Side-chain swaps in a minibinder against a Thermoprotei GINS subunit domain-containing protein

Target sequence: MPILTSAANLLAKLCLNLLKREYEEDYVRVIVLEDIGKIFVPEGVAELTRGTEYSLPRWIAQELVDKGVVELKEGEIGLERLAKIAYNEESTMRKPVFVKLYPYFYHLIIDEVRKLYERLEAEKTPLILSDVQKYENYISTIGKIRVRKLINLLLVEPPEDMFTKLSEEEKILYIMLKNILAYWLKSLRIEKG

Starting binder, 63 residues: MTPEEGLEYVAEALESGELSEENQRQVGEAFLKMIRAATRGDDEEYERLVDRAVEIVDEARSS

This is the structural model for those sequences.
């Protein structure tokens, strides 16, 4: 089928790219490991003092983590948490029940995997490879189950609180699919409109 | 123009490849806001954002 390319695919790409920027600008808490004085942040100048907690945009926080001067207090997700999410999603796979996800959940996991691949290229340790494989398996499992749940909800009224449980990436998918389906049904007189 | 007609107009402009990267980004921003308005059931904001996307295309075509 020649999917024309179509505006739908381009709009999805544009939206996902905008979400990536929002993810990078999202504030995360850090704990300061060393006095580093004043740095520039979007709000102006921030003074980072050892032992204090601070909220920084993720892109700045990550630069400071890379320099060893701060440590993230939040904004990461570990394999234990992913395993719990996957378990809960699997146990409810036939129900319209969703674990509440971080708004940029898929971008977060993609970013975690990217960082691990960079370390794997540099260090080539079996433990890093094992972790990469686990992250990839969990995001695939969680994602496929949740997509299946969302598809099953396209023809019915979704649960009242569903959107509060979805990631931003999933909202894009669901709304676009629902609109395509609604247009198709209306065009063929299968639904009143 | 109905919201459906507005979206078709914008879609045609996107598919033609005539929009600059900046114009595509602006349309994408409007569309992401449309999605968020839809998740809230905010029909007025949704329609306003469709009109905004149409404006972006109109301005691109007149320059």
């Amino acid at each position: 089928m020649p999917i024309l390319t179509s505006a739908a695919n381009l709009l999805a790409k544009l939206c996902l790219n905008l979400l990536k920027r929002e993810y990078e600008e999202d504030y995360v808490r850090v704990i300061v490991l060393e006095d580093i004085g004043k740095i520039f942040v979007p709000e102006g100048v921030a003074e980072l003092t050892r032992g204090t907690e601070y909220s920084l945009p993720r892109w700045i926080a990550q630069e400071l983590v890379d320099k060893g001067v701060v440590e993230l207090k939040e904004g990461e997700i570990g394999l234990e948490r992913l395993a719990k999410i996957a378990y809960n999603e699997e146990s409810t796979m036939r129900k319209p029940v969703f674990v509440k996800l971080y708004p940029y959940f898929y971008h977060l996991i993609i970013d975690e995997v990217r960082k691990l691949y960079e370390r794997l290229e540099a260090e080539k340790t079996p433990l890093i490879l094992s972790d990469v494989q686990k992250y990839e398996n969990y995001i695939s499992t969680i994602g496929k189950i949740r997509v299946r749940k969302l598809i099953n909800l396209l023809l019915v009224e979704p649960p009242e609180d569903m959107f509060t449980k979805l990631s931003e990436e999933e909202k894009i998918l669901y709304i676009m699919l629902k609109n395509i389906l609604a247009y198709w049904l209306k065009s063929l007189r299968i639904e009143k409109g | 123009m109905t919201p459906e007609e507005g979206l078709e107009y914008v879609a045609e402009a996107l598919e033609s490849g005539e929009l600059s990267e900046e114009n595509q980004r602006q349309v994408g921003e409007a569309f992401l806001k449309m999605i968020r308005a839809a998740t809230r059931g905010d029909d007025e904001e949704y329609e306003r954002l469709v009109d905004r996307a149409v404006e972006i295309v109109d301005e691109a075509r007149s320059s």

The site is a mostly helical surface of the target, where nonpolar residues such as L11, L18, L19, I172 and I175 lie beside charged ones. Binder helix 1 meets target A7, L10 and L11, while helix 2 supplies most other contacts. All structures are computed, and every effect on binding is a prediction drawn from them, not a measurement. Swaps always refer to binder residues.

Mutant 1. The swap is R25→E, and the predicted verdict is stabilizing for binding. In helix 2, the arginine only grazes target L18, whereas the glutamate forms a salt bridge with target R21. Replacing a like charge with an opposite one probably explains the gain. This becomes the best design so far.

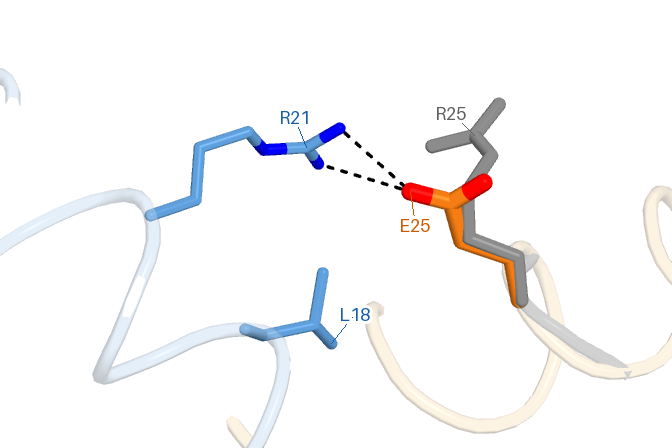
R25→E beside target L18 and R21, with the old side chain gray, the new one orange and target residues blue. Dashes in these pictures mark polar contacts in a single prediction; a bond that most other predictions lack is treated as absent in the text.

Mutant 2. If E8→Y, E15→L, E29→K and T39→F are made, the binder is predicted to bind far worse. Y8 reaches target L4, L15 adds target I3 and S6, and K29 still rests on target L18. F39 spreads onto target M162, L166 and Y174, while binder Q24 loses target L14. The broader contact does not pay off, and no single swap can be blamed.

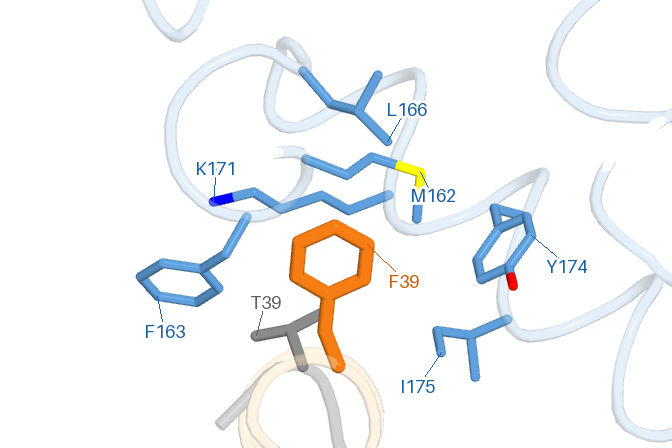
T39→F with target M162, F163, L166, K171, Y174 and I175.

Mutant 3. E4→D, E8→K, F31→R and T39→I together probably bring a large loss in modelled affinity. No reliable bound arrangement emerges. A plausible cause is the charged arginine placed where F31 lay against nonpolar target L11, C15 and M176, though the other swaps may contribute.

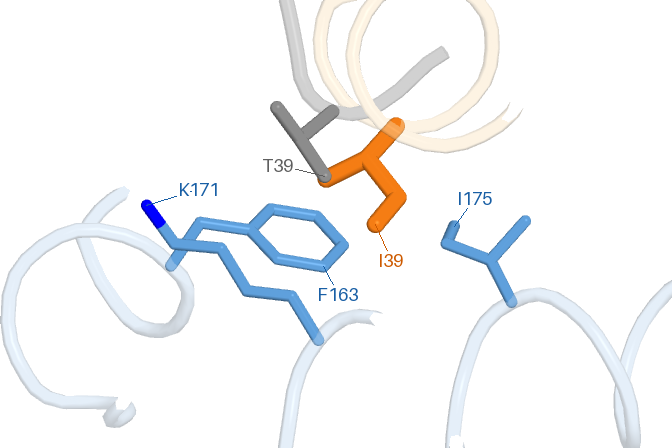
T39→I, overlaid on the earlier design's pose, with target F163, K171 and I175.

Mutant 4. Against the best design so far, E12→M, E15→L, V27→S and R36→E likely lose heavily on predicted binding. The binder has no dependable placement. R36 in helix 2 had formed salt bridges with target E22 and E168, which a glutamate should repel. That reversal is a suspect, but it is not isolated here.

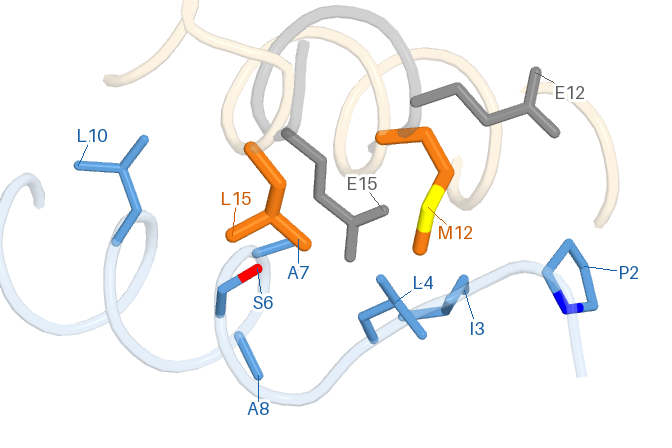
E15→L and E12→M, overlaid on the earlier design's pose, near target I3, S6, A7 and L10.

Mutant 5. F31→Y is expected to improve binding. The helix 2 tyrosine keeps the phenylalanine's contacts with target L11, C15 and M176, and binder E15 gains a hydrogen bond to the backbone of target A7. The added hydroxyl has no evident partner, so a small shift in seating may be responsible. Y31 joins E25 in the best design so far.

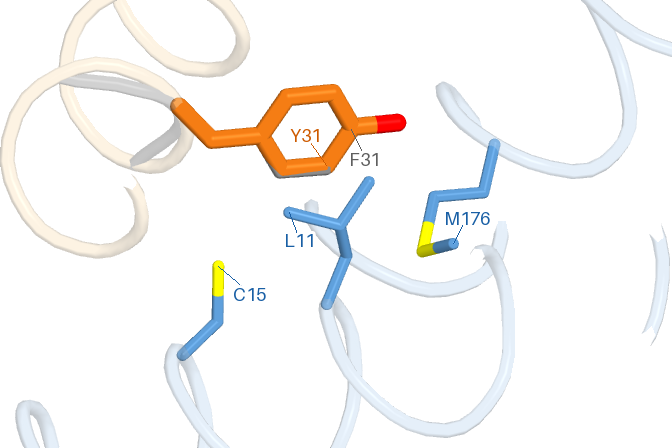
F31→Y with target L11, C15 and M176.

Mutant 6. For N23→T, the predicted verdict is neutral for binding. Neither side chain at this helix 2 position makes lasting contact with the target, which fits the result. The swap is not adopted here.

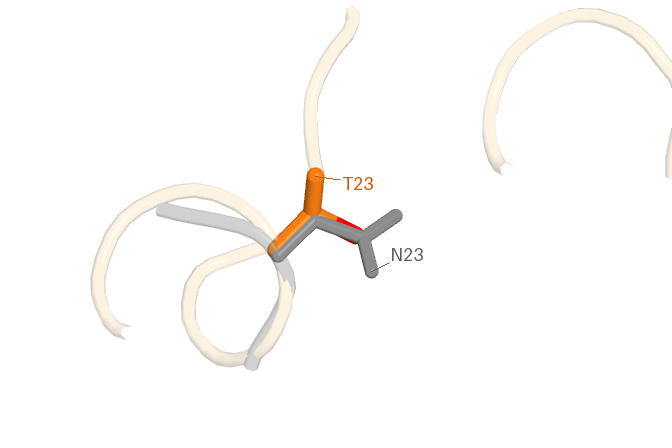
N23→T, with no target residue near enough to be drawn.

Mutant 7. With E8→R, L14→T, E15→Q and E25→N, the binder is predicted to bind far worse. R8 and Q15 gain hydrogen bonds to target Y183 and S6, respectively. However, T14 only brushes target L10 and L11, which the leucine covered, and N25 gives up the salt bridge to target R21. Binder L32 also loses target C15 and L18. The new hydrogen bonds apparently cannot offset the lost packing and charge pairing.

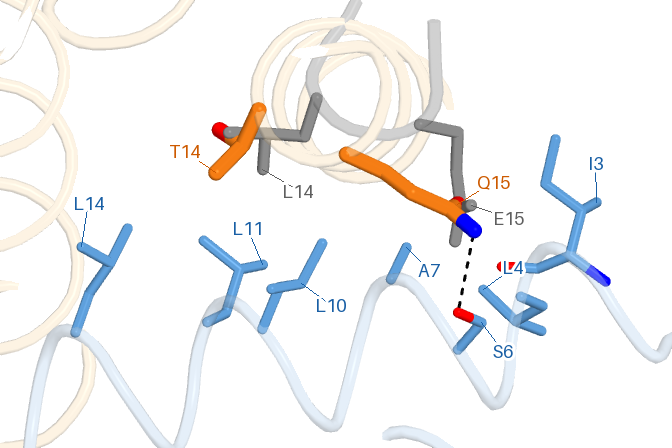
E15→Q and L14→T near target S6, A7, L10, L11 and L14.

Mutant 8. R36→A probably causes a large drop in computed affinity. Alanine cannot replace the salt bridges to target E22 and E168, and the complex is no longer modelled with confidence. This lone swap suggests that the arginine anchors helix 2, consistent with mutant 4.

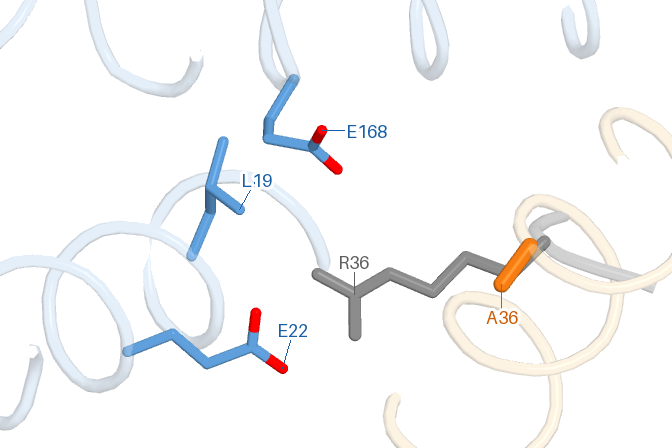
R36→A with target L19, E22 and E168.

Mutant 9. Against the best design so far, E15→Q likely ties on predicted binding. In helix 1, the glutamate lies against target S6 and A7 and hydrogen bonds to the A7 backbone. Glutamine touches these and target I3 only lightly. The hydrogen bond thus seems dispensable, and probably does not alone explain mutant 5. E15 stays.

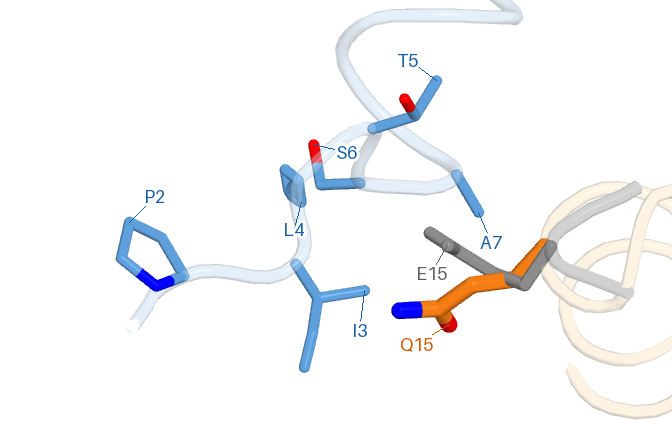
E15→Q near target I3, S6 and A7.

Mutant 10. E15→N, Y31→L, I35→L and T39→S are expected to weaken binding greatly. No trustworthy complex results. The swaps remove the ring beside target L11, reshape the side chain against target I172 and I175, and delete a methyl group near target F163. Poorer nonpolar fit is plausible, but the individual effects cannot be separated.

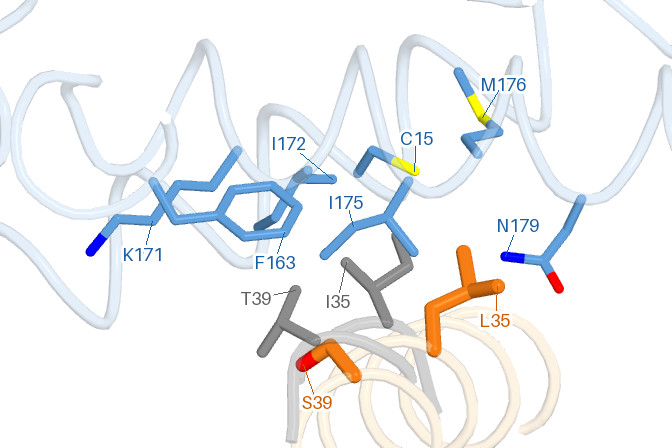
I35→L and T39→S near target F163, K171, I172 and I175.

Mutant 11. For I35→K, the predicted verdict is strongly destabilizing for binding. The helix 2 isoleucine sits against target K171, I172 and I175, and with lysine the binder finds no convincing position. A charge is probably costly on this nonpolar patch, especially next to another lysine.

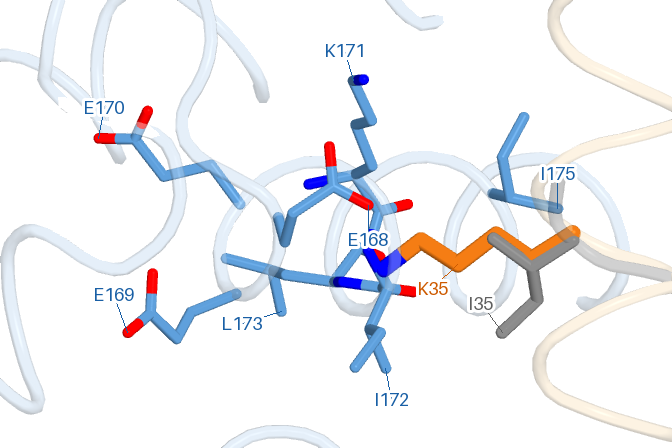
I35→K, overlaid on the earlier design's pose, near target K171, I172 and I175.

Mutant 12. If Y31→W is made, the binder is predicted to bind far worse. Tryptophan keeps target L11 and C15 but loses M176, and neighboring binder L32 loses target C15. The double ring may be too bulky for a space that accepts phenylalanine or tyrosine.

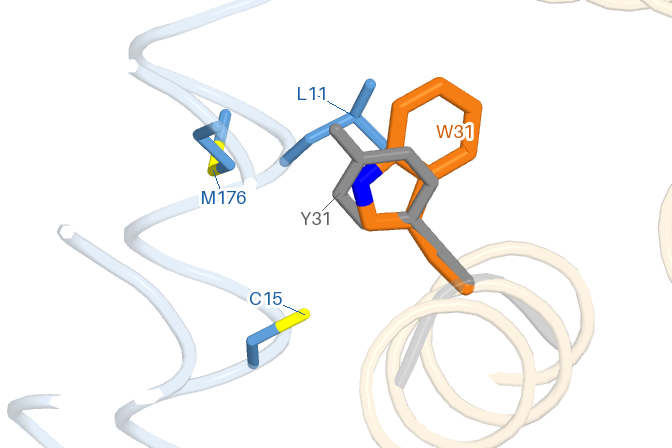
Y31→W with target L11, C15 and M176.

Mutant 13. E4→Q, E15→S, E29→K and L32→V probably mean a large loss in predicted affinity. Q4 meets target Y183, S15 loosens from target S6 and A7, and K29 stays on target L18. The shorter V32 keeps target C15 and L18 but no longer reaches L19 or I172. That gap in helix 2 packing is a reasonable, though unisolated, explanation.

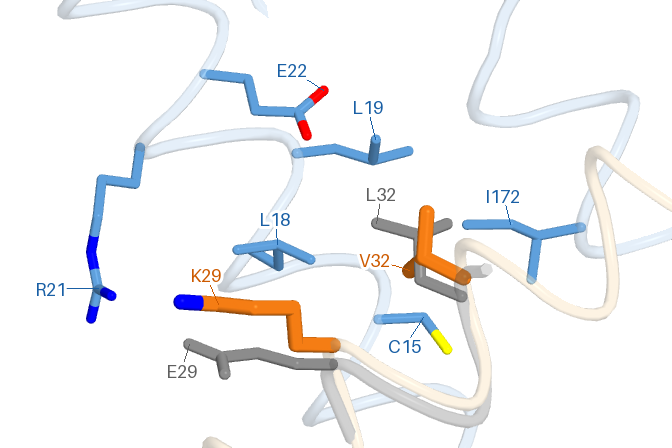
L32→V and E29→K near target C15, L18, L19, R21 and I172.

Mutant 14. Against the best design so far, E8→R, E29→Y, Y31→P and L32→F likely lose by a wide margin on predicted binding. The binder's placement becomes uncertain. Proline removes the aromatic contact with target L11 and may distort helix 2, while phenylalanine could crowd the space by target L19 and I172. Any of the swaps may contribute.

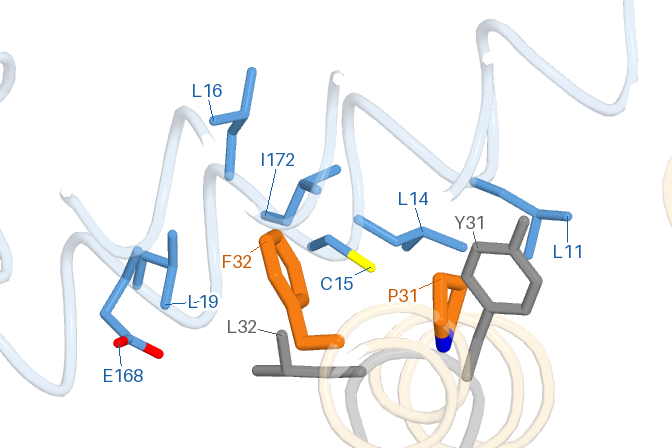
L32→F and Y31→P, overlaid on the earlier design's pose, near target L11, C15, L19 and I172.

Mutant 15. L7→K, N23→T, E29→A and S62→A are expected to improve binding. Positions 7, 23 and 62, one in each helix, have no persistent target contact before or after. A29 only skims target L18, where the glutamate had rested. The contacts do not explain the gain, although alanine's preference for helices might help. All four swaps enter the best design so far.

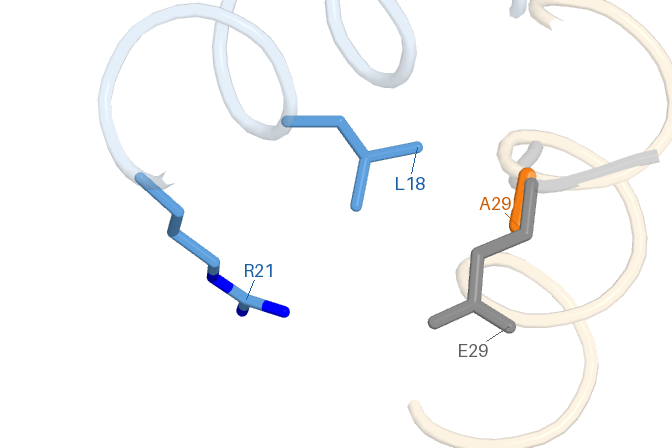
E29→A with target L18 and R21.

Mutant 16. For A11→L, the predicted verdict is destabilizing for binding. In helix 1, the alanine just touches target A7, while leucine presses against target L11. Meanwhile binder L14 loses target A7 and binder E15 loses target S6. The larger side chain may nudge the helix away, so A11 stays.

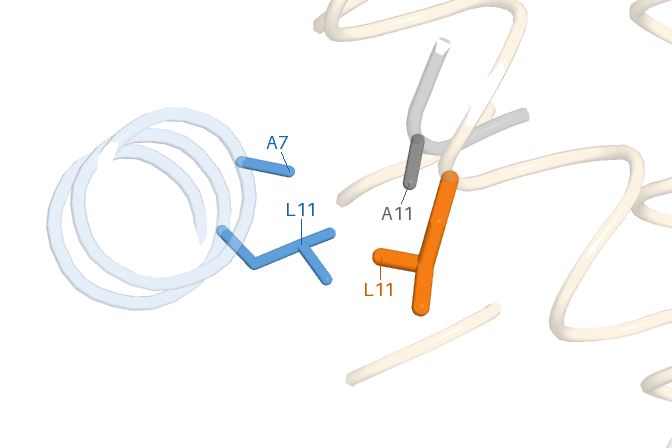
A11→L with target A7 and L11.

Mutant 17. If E4→R, E8→D, E15→D and T39→I are made, the binder is predicted to bind worse. R4 settles against target Y183 as D8 leaves it, and D15 keeps the hydrogen bond to target A7 but loses S6. I39 retains the threonine's partners, and binder Q24 gains target L10. However, binder I35 loses target K171 and binder A38 loses target I175. The extra bulk at 39 may lift this end of helix 2, but it is not tested alone.

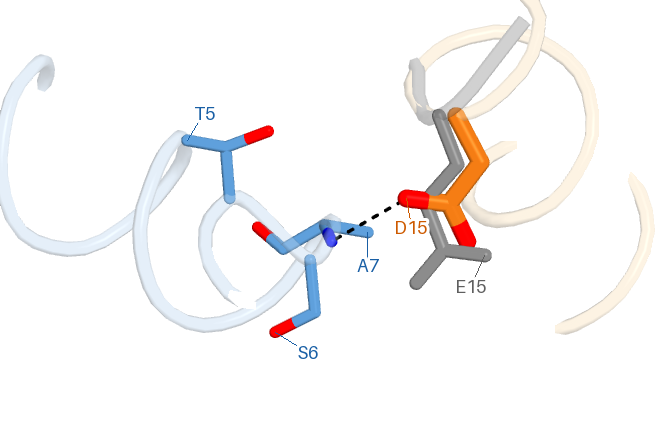
E15→D with target T5, S6 and A7.

The best design overall is mutant 15, which carries L7→K, N23→T, R25→E, E29→A, F31→Y and S62→A. It is predicted to bind far better than the starting binder, with a confidently modelled interface.

Final sequence: MTPEEGKEYVAEALESGELSEETQEQVGAAYLKMIRAATRGDDEEYERLVDRAVEIVDEARAS

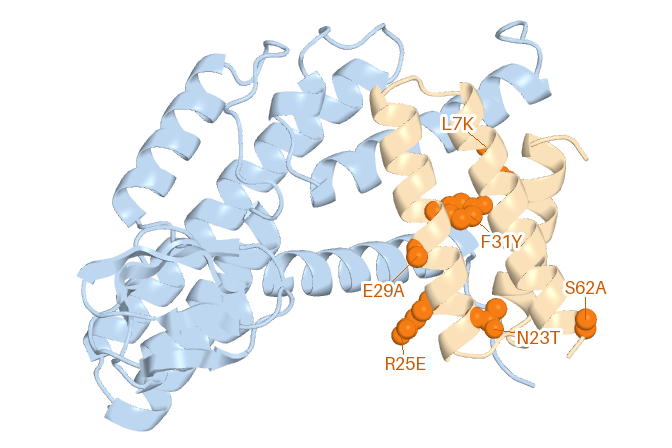
The whole final complex, with the target pale blue, the binder pale orange and side chains that differ from the start as orange spheres.

The predictions favor a binder whose helix 2 combines fitted nonpolar side chains with complementary charges. Single swaps support an acid at binder position 25 facing target R21, arginine at 36 facing target E22 and E168, and nonpolar isoleucine at 35 against target I172 and I175. Position 31 does best with tyrosine, which in the final model rests on target L11 but no longer on C15 or M176.

Combined swaps give weaker support for keeping binder L14 against target L10 and L11, L32 against target L19 and I172, and T39 against target F163, K171 and I175. Position 15 accepts glutamate or glutamine, and position 29 can be as small as alanine. The predictions argue against removing the charge at 36, adding lysine at 35, or enlarging positions 11 and 31 to leucine and tryptophan. A new contact appears to be of little use when established ones are lost with it.